# Replacements in a nanobody against a bacterial SUI1-related protein

The nanobody covers a surface formed by two helices of a bacterial translation initiation factor SUI1-related protein. Lysines are prominent there, mixed with leucines, glycines, a tryptophan and glutamate.

Target: MSKIVYSTDPALQKRCPRCKELEVSCTCAKAARVVEPPTVAKLRLEKSGRGGKTVTVIFDLPNDPAWLAELAGKLKKGCGVGGSAGEGRVEIQGDQREKLRELLPKLGFKTVKG

Starting nanobody: QVQLVESVGGLVQPGDSLRLSCAASGPDFDLFAMAWFRQVPGKEREFVSHILMDGNTKYADSVEGRFTISRDSAKRTVYLQMNTLAPEDTAAYYCAATLRVGFNSRRPGSYDSWGQGTLVTVSS

In silico complex, binder last:
Amino acid sequence: MSKIVYSTDPALQKRCPRCKELEVSCTCAKAARVVEPPTVAKLRLEKSGRGGKTVTVIFDLPNDPAWLAELAGKLKKGCGVGGSAGEGRVEIQGDQREKLRELLPKLGFKTVKG
Amino acid sequence: QVQLVESVGGLVQPGDSLRLSCAASGPDFDLFAMAWFRQVPGKEREFVSHILMDGNTKYADSVEGRFTISRDSAKRTVYLQMNTLAPEDTAAYYCAATLRVGFNSRRPGSYDSWGQGTLVTVSS
Repeated sequence: MSKIVYSTDPALQKRCPRCKELEVSCTCAKAARVVEPPTVAKLRLEKSGRGGKTVTVIFDLPNDPAWLAELAGKLKKGCGVGGSAGEGRVEIQGDQREKLRELLPKLGFKTVKG
Repeated sequence: QVQLVESVGGLVQPGDSLRLSCAASGPDFDLFAMAWFRQVPGKEREFVSHILMDGNTKYADSVEGRFTISRDSAKRTVYLQMNTLAPEDTAAYYCAATLRVGFNSRRPGSYDSWGQGTLVTVSS
């Protein structure tokens, strides 16, 4: 019985320019740095814009747009209100501190201050 | 914590299809990322597929095109439709869930909750 030998297909023989492994075996994209999430969530109330409406802000977060958007999406849906993300912050409409103290630990934060 | 219960797996022939389901109990179903892993005895758990809160899906290369993950929020259930099954797909299949942000979906350690597993055997 013949052994299965790896293909001579030129596409399977290409090598990653960064790590020099075969492209089919390359882990550079899989090993791409993941944002190191903080273990502490810091909350405060702020007044938003000229209207002065209360928002709850989670601040001192990593300034990674994709990570912030993912966090904001979960917080908005979990609190049932609107919000925004950017510049190392997530803003949630209203005073949501009580809900956030319950929700943020479920999202991976160990401590909630504020 | 969410509790996860997989459907009964089965013994099938090569080329057959099988649909697994994973019922979730507890609050916040719509916030979870859900995944399927599988494990052959003596090997580590292997990523199969995930579905994120926003509906985004991803598949291991070995199953892409044959397996489909989906979610039904009303039934609080995640499904794995497995088509064109081969003996290499024989494994215990596990449902997993997490609320974590920025996790690595391919690593079992990123998931907080697990089902008990269900055996799928594809005869050779």

Numbering runs sequentially along each chain, without an antibody scheme. All structures here are computed, and every statement about binding is judged from them rather than measured.

At the start, the binder's CDR1 meets target K77, G78 and K106, while CDR2 lies over G73 and K74. CDR3 touches W67, L71, K106 and L107 and makes backbone hydrogen bonds to E70 and K74. Each variant is built from, and compared with, the working design, meaning the best so far.

## 1. L99→D

Binder L99, in CDR3, rests against target K106 and L107 and hydrogen bonds to K74 through its backbone. Aspartate here is expected to hurt badly. No reliable binding mode emerges. Despite the nearby lysines, a short charged group is probably a poor substitute for leucine's nonpolar contact.

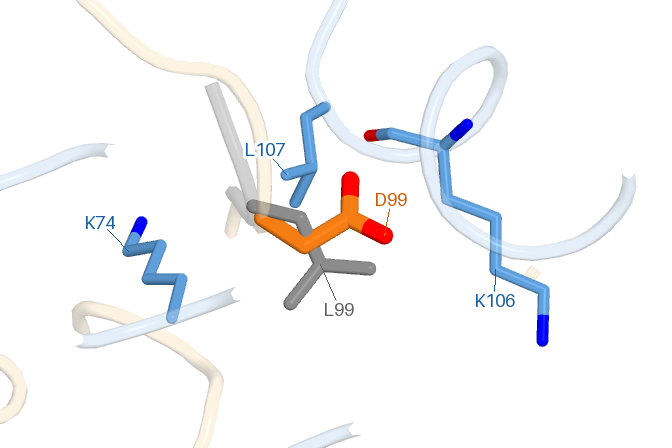
L99→D near target K74, K106 and L107, with the old side chain gray, the new one orange and target residues blue. Only one of the repeated predictions is pictured each time, with dashes for its possible hydrogen bonds; the description keeps to bonds found in a majority of the models.

## 2. M53→F

In CDR2, binder M53 lies against target G73 and K74. With phenylalanine, predicted affinity increases, and the variant becomes the working design. F53 keeps both contacts and adds a backbone hydrogen bond to K77, while the binder shifts and D30 largely lets go of that lysine. A flat ring plausibly suits the helix surface that glycine leaves exposed.

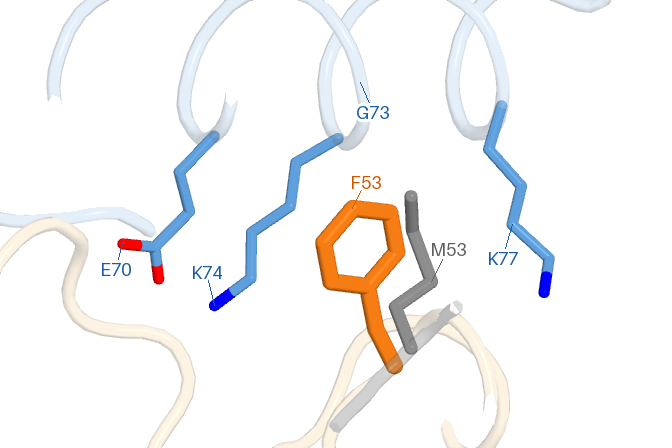
M53→F beside target E70, G73, K74 and K77.

## 3. D28→A

Binder D28, in CDR1, forms a salt bridge with target K106. The alanine variant is predicted to bind far more weakly. Its placement becomes uncertain, likely because a methyl group removes the charge pair and offers nothing in exchange.

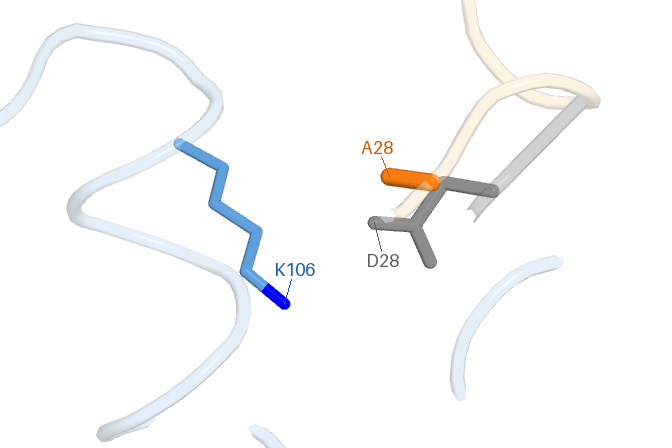
D28→A next to target K106.

## 4. F53→Q

Glutamine replaces the binder ring that covers target G73 and K74, at the position whose backbone bond involves K77. Predicted affinity decreases sharply. The model cannot settle on a complex. Glutamine is about as long as the original methionine, so the trouble is probably its polarity.

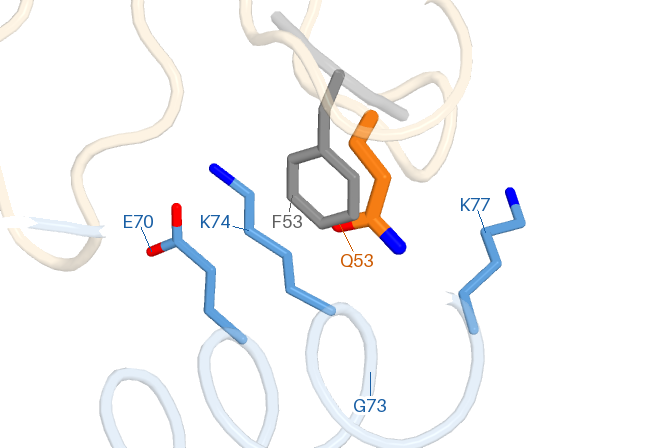
F53→Q with target E70, G73, K74 and K77.

## 5. D30→E, R100→L and V101→K

Binder D30 only grazes target K77, R100 makes a backbone hydrogen bond to K74, and V101 nestles among W67, E70, L71 and L107. Together, the replacements are expected to hurt severely. No dependable pose remains. Putting a charge into valine's largely hydrophobic site is the obvious suspect, but the three effects cannot be separated.

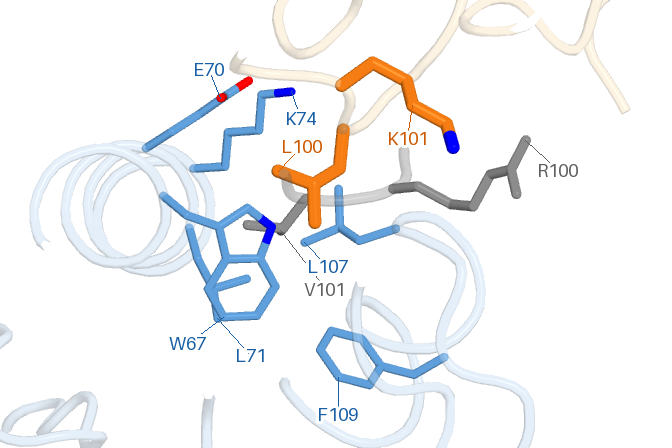
R100→L and V101→K near target W67, E70, L71, K74 and L107.

## 6. L31→P and R100→Q

Binder L31, in CDR1, contacts target K77 and G78, and R100 has its backbone bond to K74. This variant is predicted to bind much more weakly. The interface is no longer well defined. Proline could distort CDR1 and remove leucine's contacts, though glutamine may contribute too.

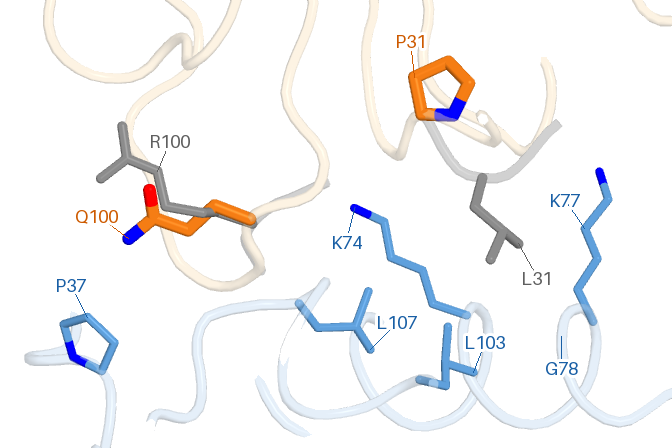
L31→P and R100→Q near target K74, K77, G78 and L107.

## 7. L99→Q

In the working design, binder L99 leans on target K106 and keeps its backbone bond to K74. Predicted affinity decreases with glutamine. Q99 retains both interactions, and in a shifted pose V101 even gains a main-chain hydrogen bond with L107. The contacts do not explain the decline; an amide may simply be less comfortable here than leucine.

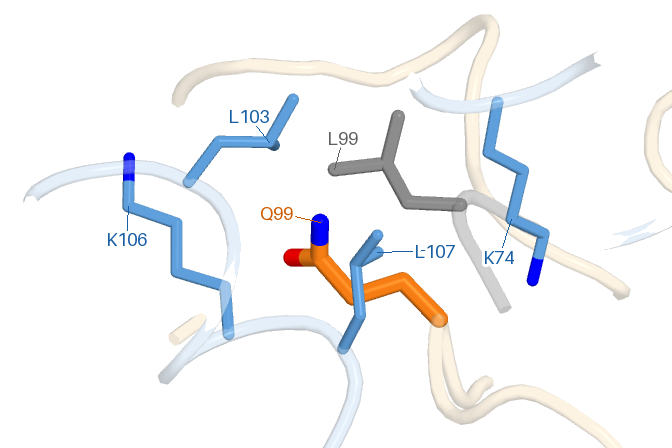
L99→Q among target K74, L103, K106 and L107.

## 8. L99→D

Aspartate again replaces binder L99 beside target K74 and K106, now with F53 present. The replacement is expected to hurt greatly. As before, the binder finds no convincing position, so the CDR2 ring does not compensate.

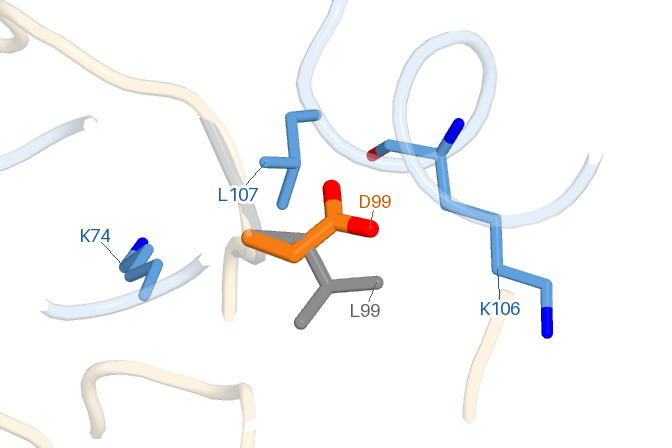
L99→D beside target K74, K106 and L107.

## 9. L31→Q

Glutamine takes the place of binder L31, which sits against target K77 and G78. The result is a steep decrease in predicted affinity. With no trustworthy complex to inspect, the inference is that glycine and the hydrocarbon stem of lysine want a nonpolar partner.

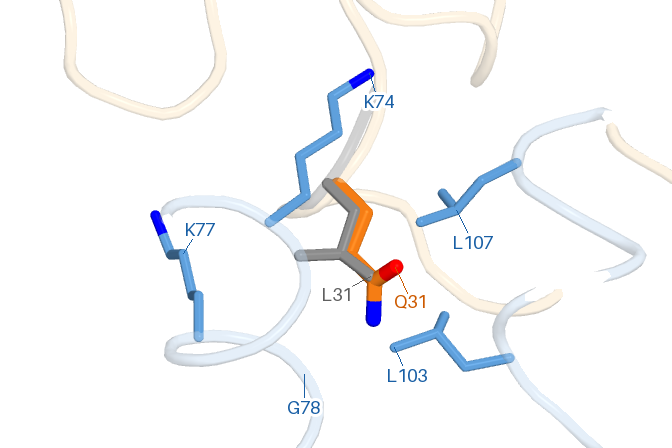
L31→Q near target K74, K77, G78 and L103.

## 10. L99→F

Phenylalanine keeps binder position 99 hydrophobic but enlarges the residue that meets target K74 and K106. The nanobody is predicted to bind far more weakly. Its docking is unresolved. Hydrophobicity alone is apparently insufficient, and a rigid ring may crowd the backbone bond to K74.

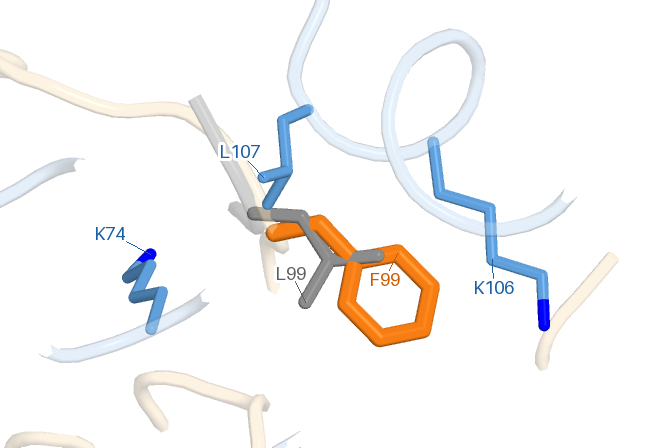
L99→F near target K74, K106 and L107.

## 11. D28→Y

This replacement exchanges binder D28, the salt-bridge partner of target K106, for tyrosine. It is expected to help, and it enters the working design. Y28 lies against E102, L103 and K106 and hydrogen bonds to E102. The binder shifts, bringing L31 onto K74 and L103 and giving V101 a main-chain bond with L107. Unlike alanine, tyrosine seems to repay the lost charge pair with broad contact.

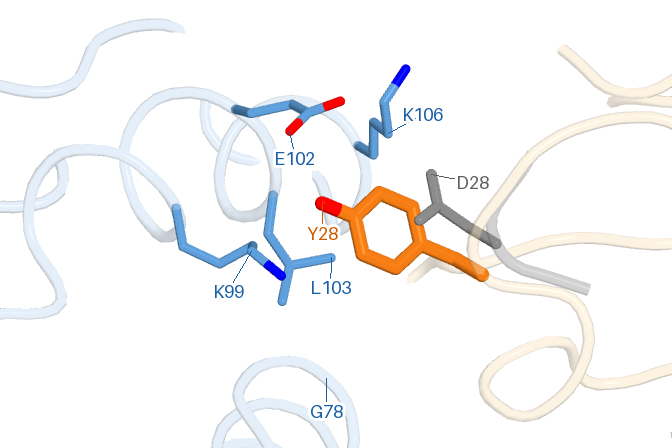
Y28 replacing D28 among target G78, E102, L103 and K106.

## 12. F32→L, N56→G and R100→K

Binder F32 in CDR1 and N56 in CDR2 have no lasting target contact, while R100 bonds to K74 through its backbone. Predicted affinity increases, so all three replacements are kept. The pose adjusts, and K100 preserves that bond while also touching L107. This contact may help, but L32 and G56, still off the interface, could act through loop shape.

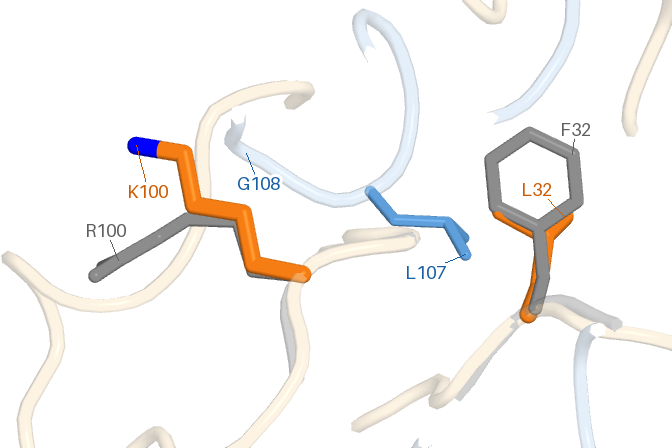
R100→K and F32→L, with target L107 and G108.

## 13. L99→A

Alanine trims binder L99, which contacts target K106 and makes a backbone bond to K74. The variant is predicted to bind more weakly. In an altered pose, A99 keeps the hydrogen bond but no longer reaches K106. Losing that contact is the likely cost.

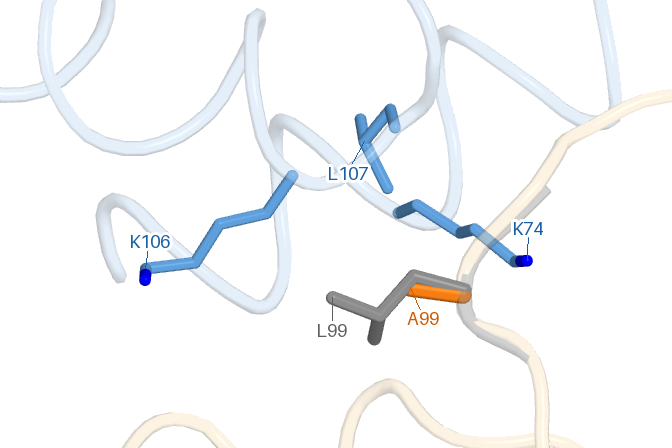
L99→A with target K74, K106 and L107.

## 14. M34→V and S105→P

Neither binder M34 in CDR1 nor S105 in CDR3 touches the target consistently. The pair is expected to help and joins the working design. The new residues also stay clear of the target, so contacts offer no explanation. Proline might stiffen CDR3, or valine might improve the nanobody's internal packing.

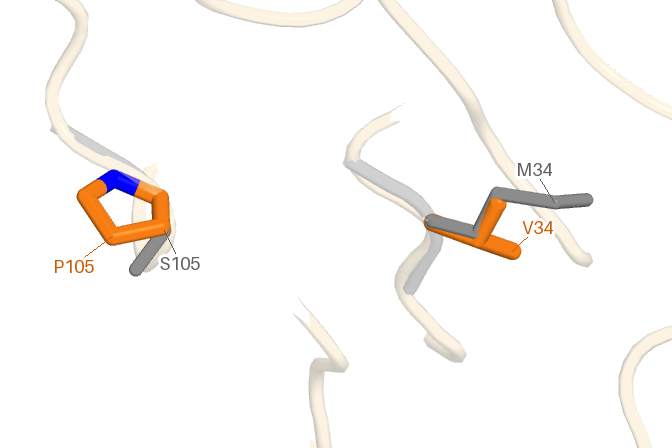
S105→P and M34→V, with no target residue close enough to draw.

## 15. K58→R

Binder K58, in CDR2, has no stable contact with the target. Predicted affinity is essentially unchanged with arginine, and the working design keeps lysine. R58 also stays away from the target, consistent with a neutral exchange of similar charges.

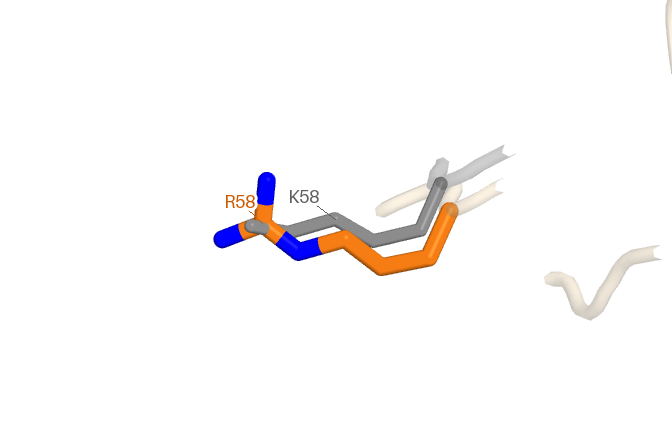
K58→R, with no target residue within drawing range.

## 16. F53→W, L99→A and F103→I

Binder F53 covers target G73 and K74 and has a backbone bond to K77. L99 meets K74 and K106, and F103 in CDR3 brushes R18 and E70. The combination is predicted to bind more tightly and becomes the working design.

W53 spreads across G73, K74 and K77, without the backbone bond. A99 keeps only its bond to K74, and I103 makes no regular contact. D30 returns to K77, while L31 leaves G78 and L103. Because L99→A alone lowered predicted affinity, the larger ring is a plausible source of the gain, although no variant isolates it.

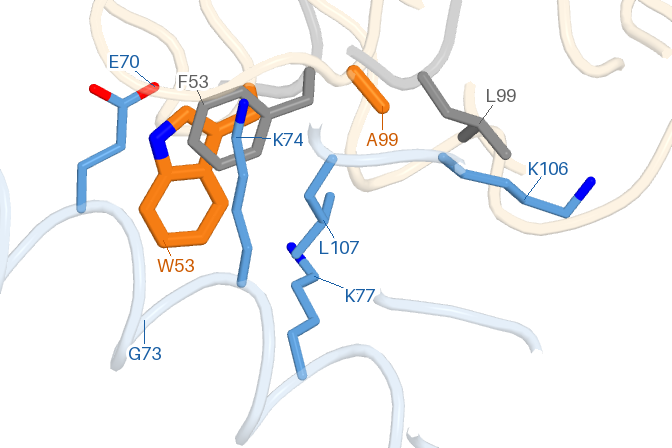
F53→W and L99→A beside target G73, K74, K77 and K106.

## 17. L31→D, W53→E and A99→Y

Binder L31 touches target K74 and K77, W53 covers both along with G73, and A99 makes a backbone bond to K74. Predicted affinity decreases drastically. No credible arrangement is found. Acids might seem suited to these lysines, but they remove nonpolar cover, and tyrosine puts a ring where phenylalanine fared poorly. Any of the three could be responsible.

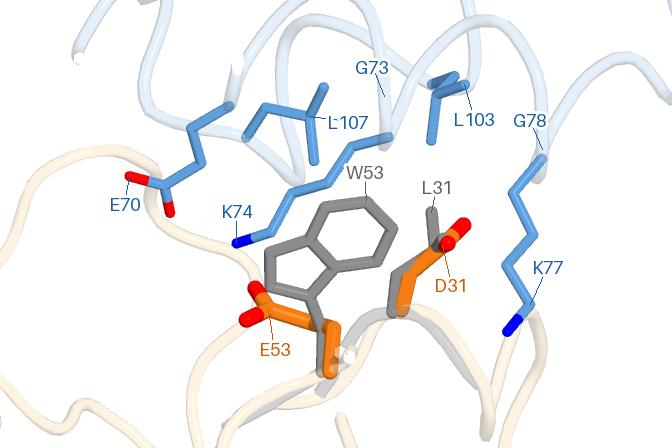
W53→E and L31→D near target G73, K74, K77 and G78.

## 18. L31→P

Proline alone now replaces binder L31, which rests on target K74 and K77. It is expected to hurt a great deal. The model cannot place the binder with any certainty. Proline probably lacks leucine's reach and may also bend CDR1 unfavorably.

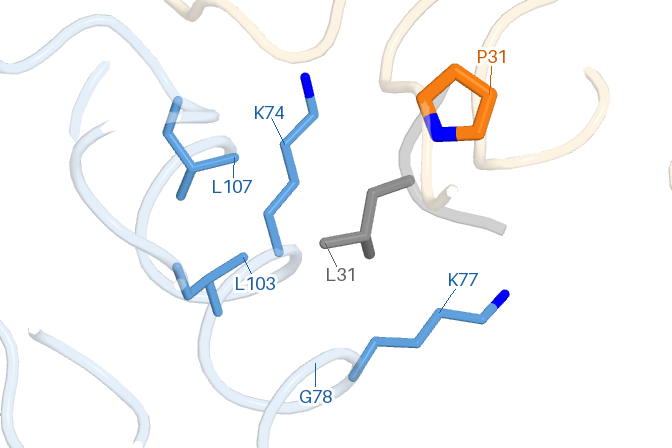
L31→P near target K74, K77, G78 and L103.

## The final design and what this target wants

The best design is variant 16: QVQLVESVGGLVQPGDSLRLSCAASGPYFDLLAVAWFRQVPGKEREFVSHILWDGGTKYADSVEGRFTISRDSAKRTVYLQMNTLAPEDTAAYYCAATAKVGINPRRPGSYDSWGQGTLVTVSS

It carries D28→Y, F32→L, M34→V, M53→W, N56→G, L99→A, R100→K, F103→I and S105→P. It is predicted to bind far more tightly than the starting nanobody, and its interface is modelled with confidence.

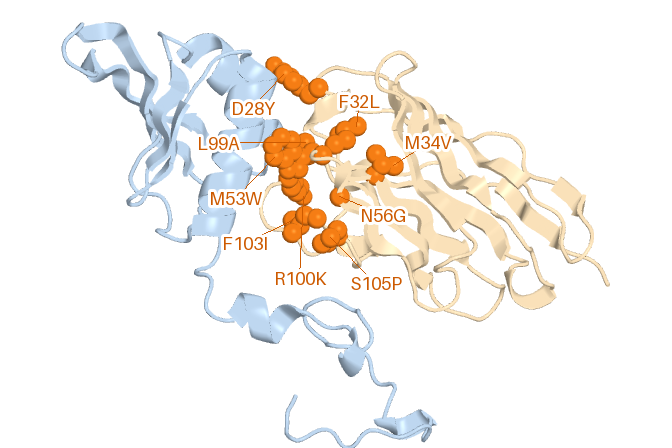
The final complex, with the target pale blue, the binder pale orange and side chains that differ from the start as orange spheres.

The predictions favor covering this lysine-rich surface with aromatic and aliphatic side chains. Binder position 28 does best with tyrosine, which spans target G78, E102, L103 and K106 and hydrogen bonds to E102. Position 53 suits an aromatic ring over G73, K74 and K77, and position 31 favors leucine against those two lysines, with D30 also touching K77.

In CDR3, the favored designs keep backbone hydrogen bonds from positions 99 and 100 to target K74, from V101 to L107 and from G102 to E70. V101 also supplies a compact hydrophobic contact with W67, L71 and L107, though it is never varied alone. At 99, leucine beats every single replacement tried; alanine and the lysine at 100 each come forward only as part of a combination.

The predictions argue against alanine at 28, glutamine or proline at 31, glutamine at 53, and aspartate, glutamine or an aromatic ring at 99. They give no support to adding acidic residues merely because target lysines are close.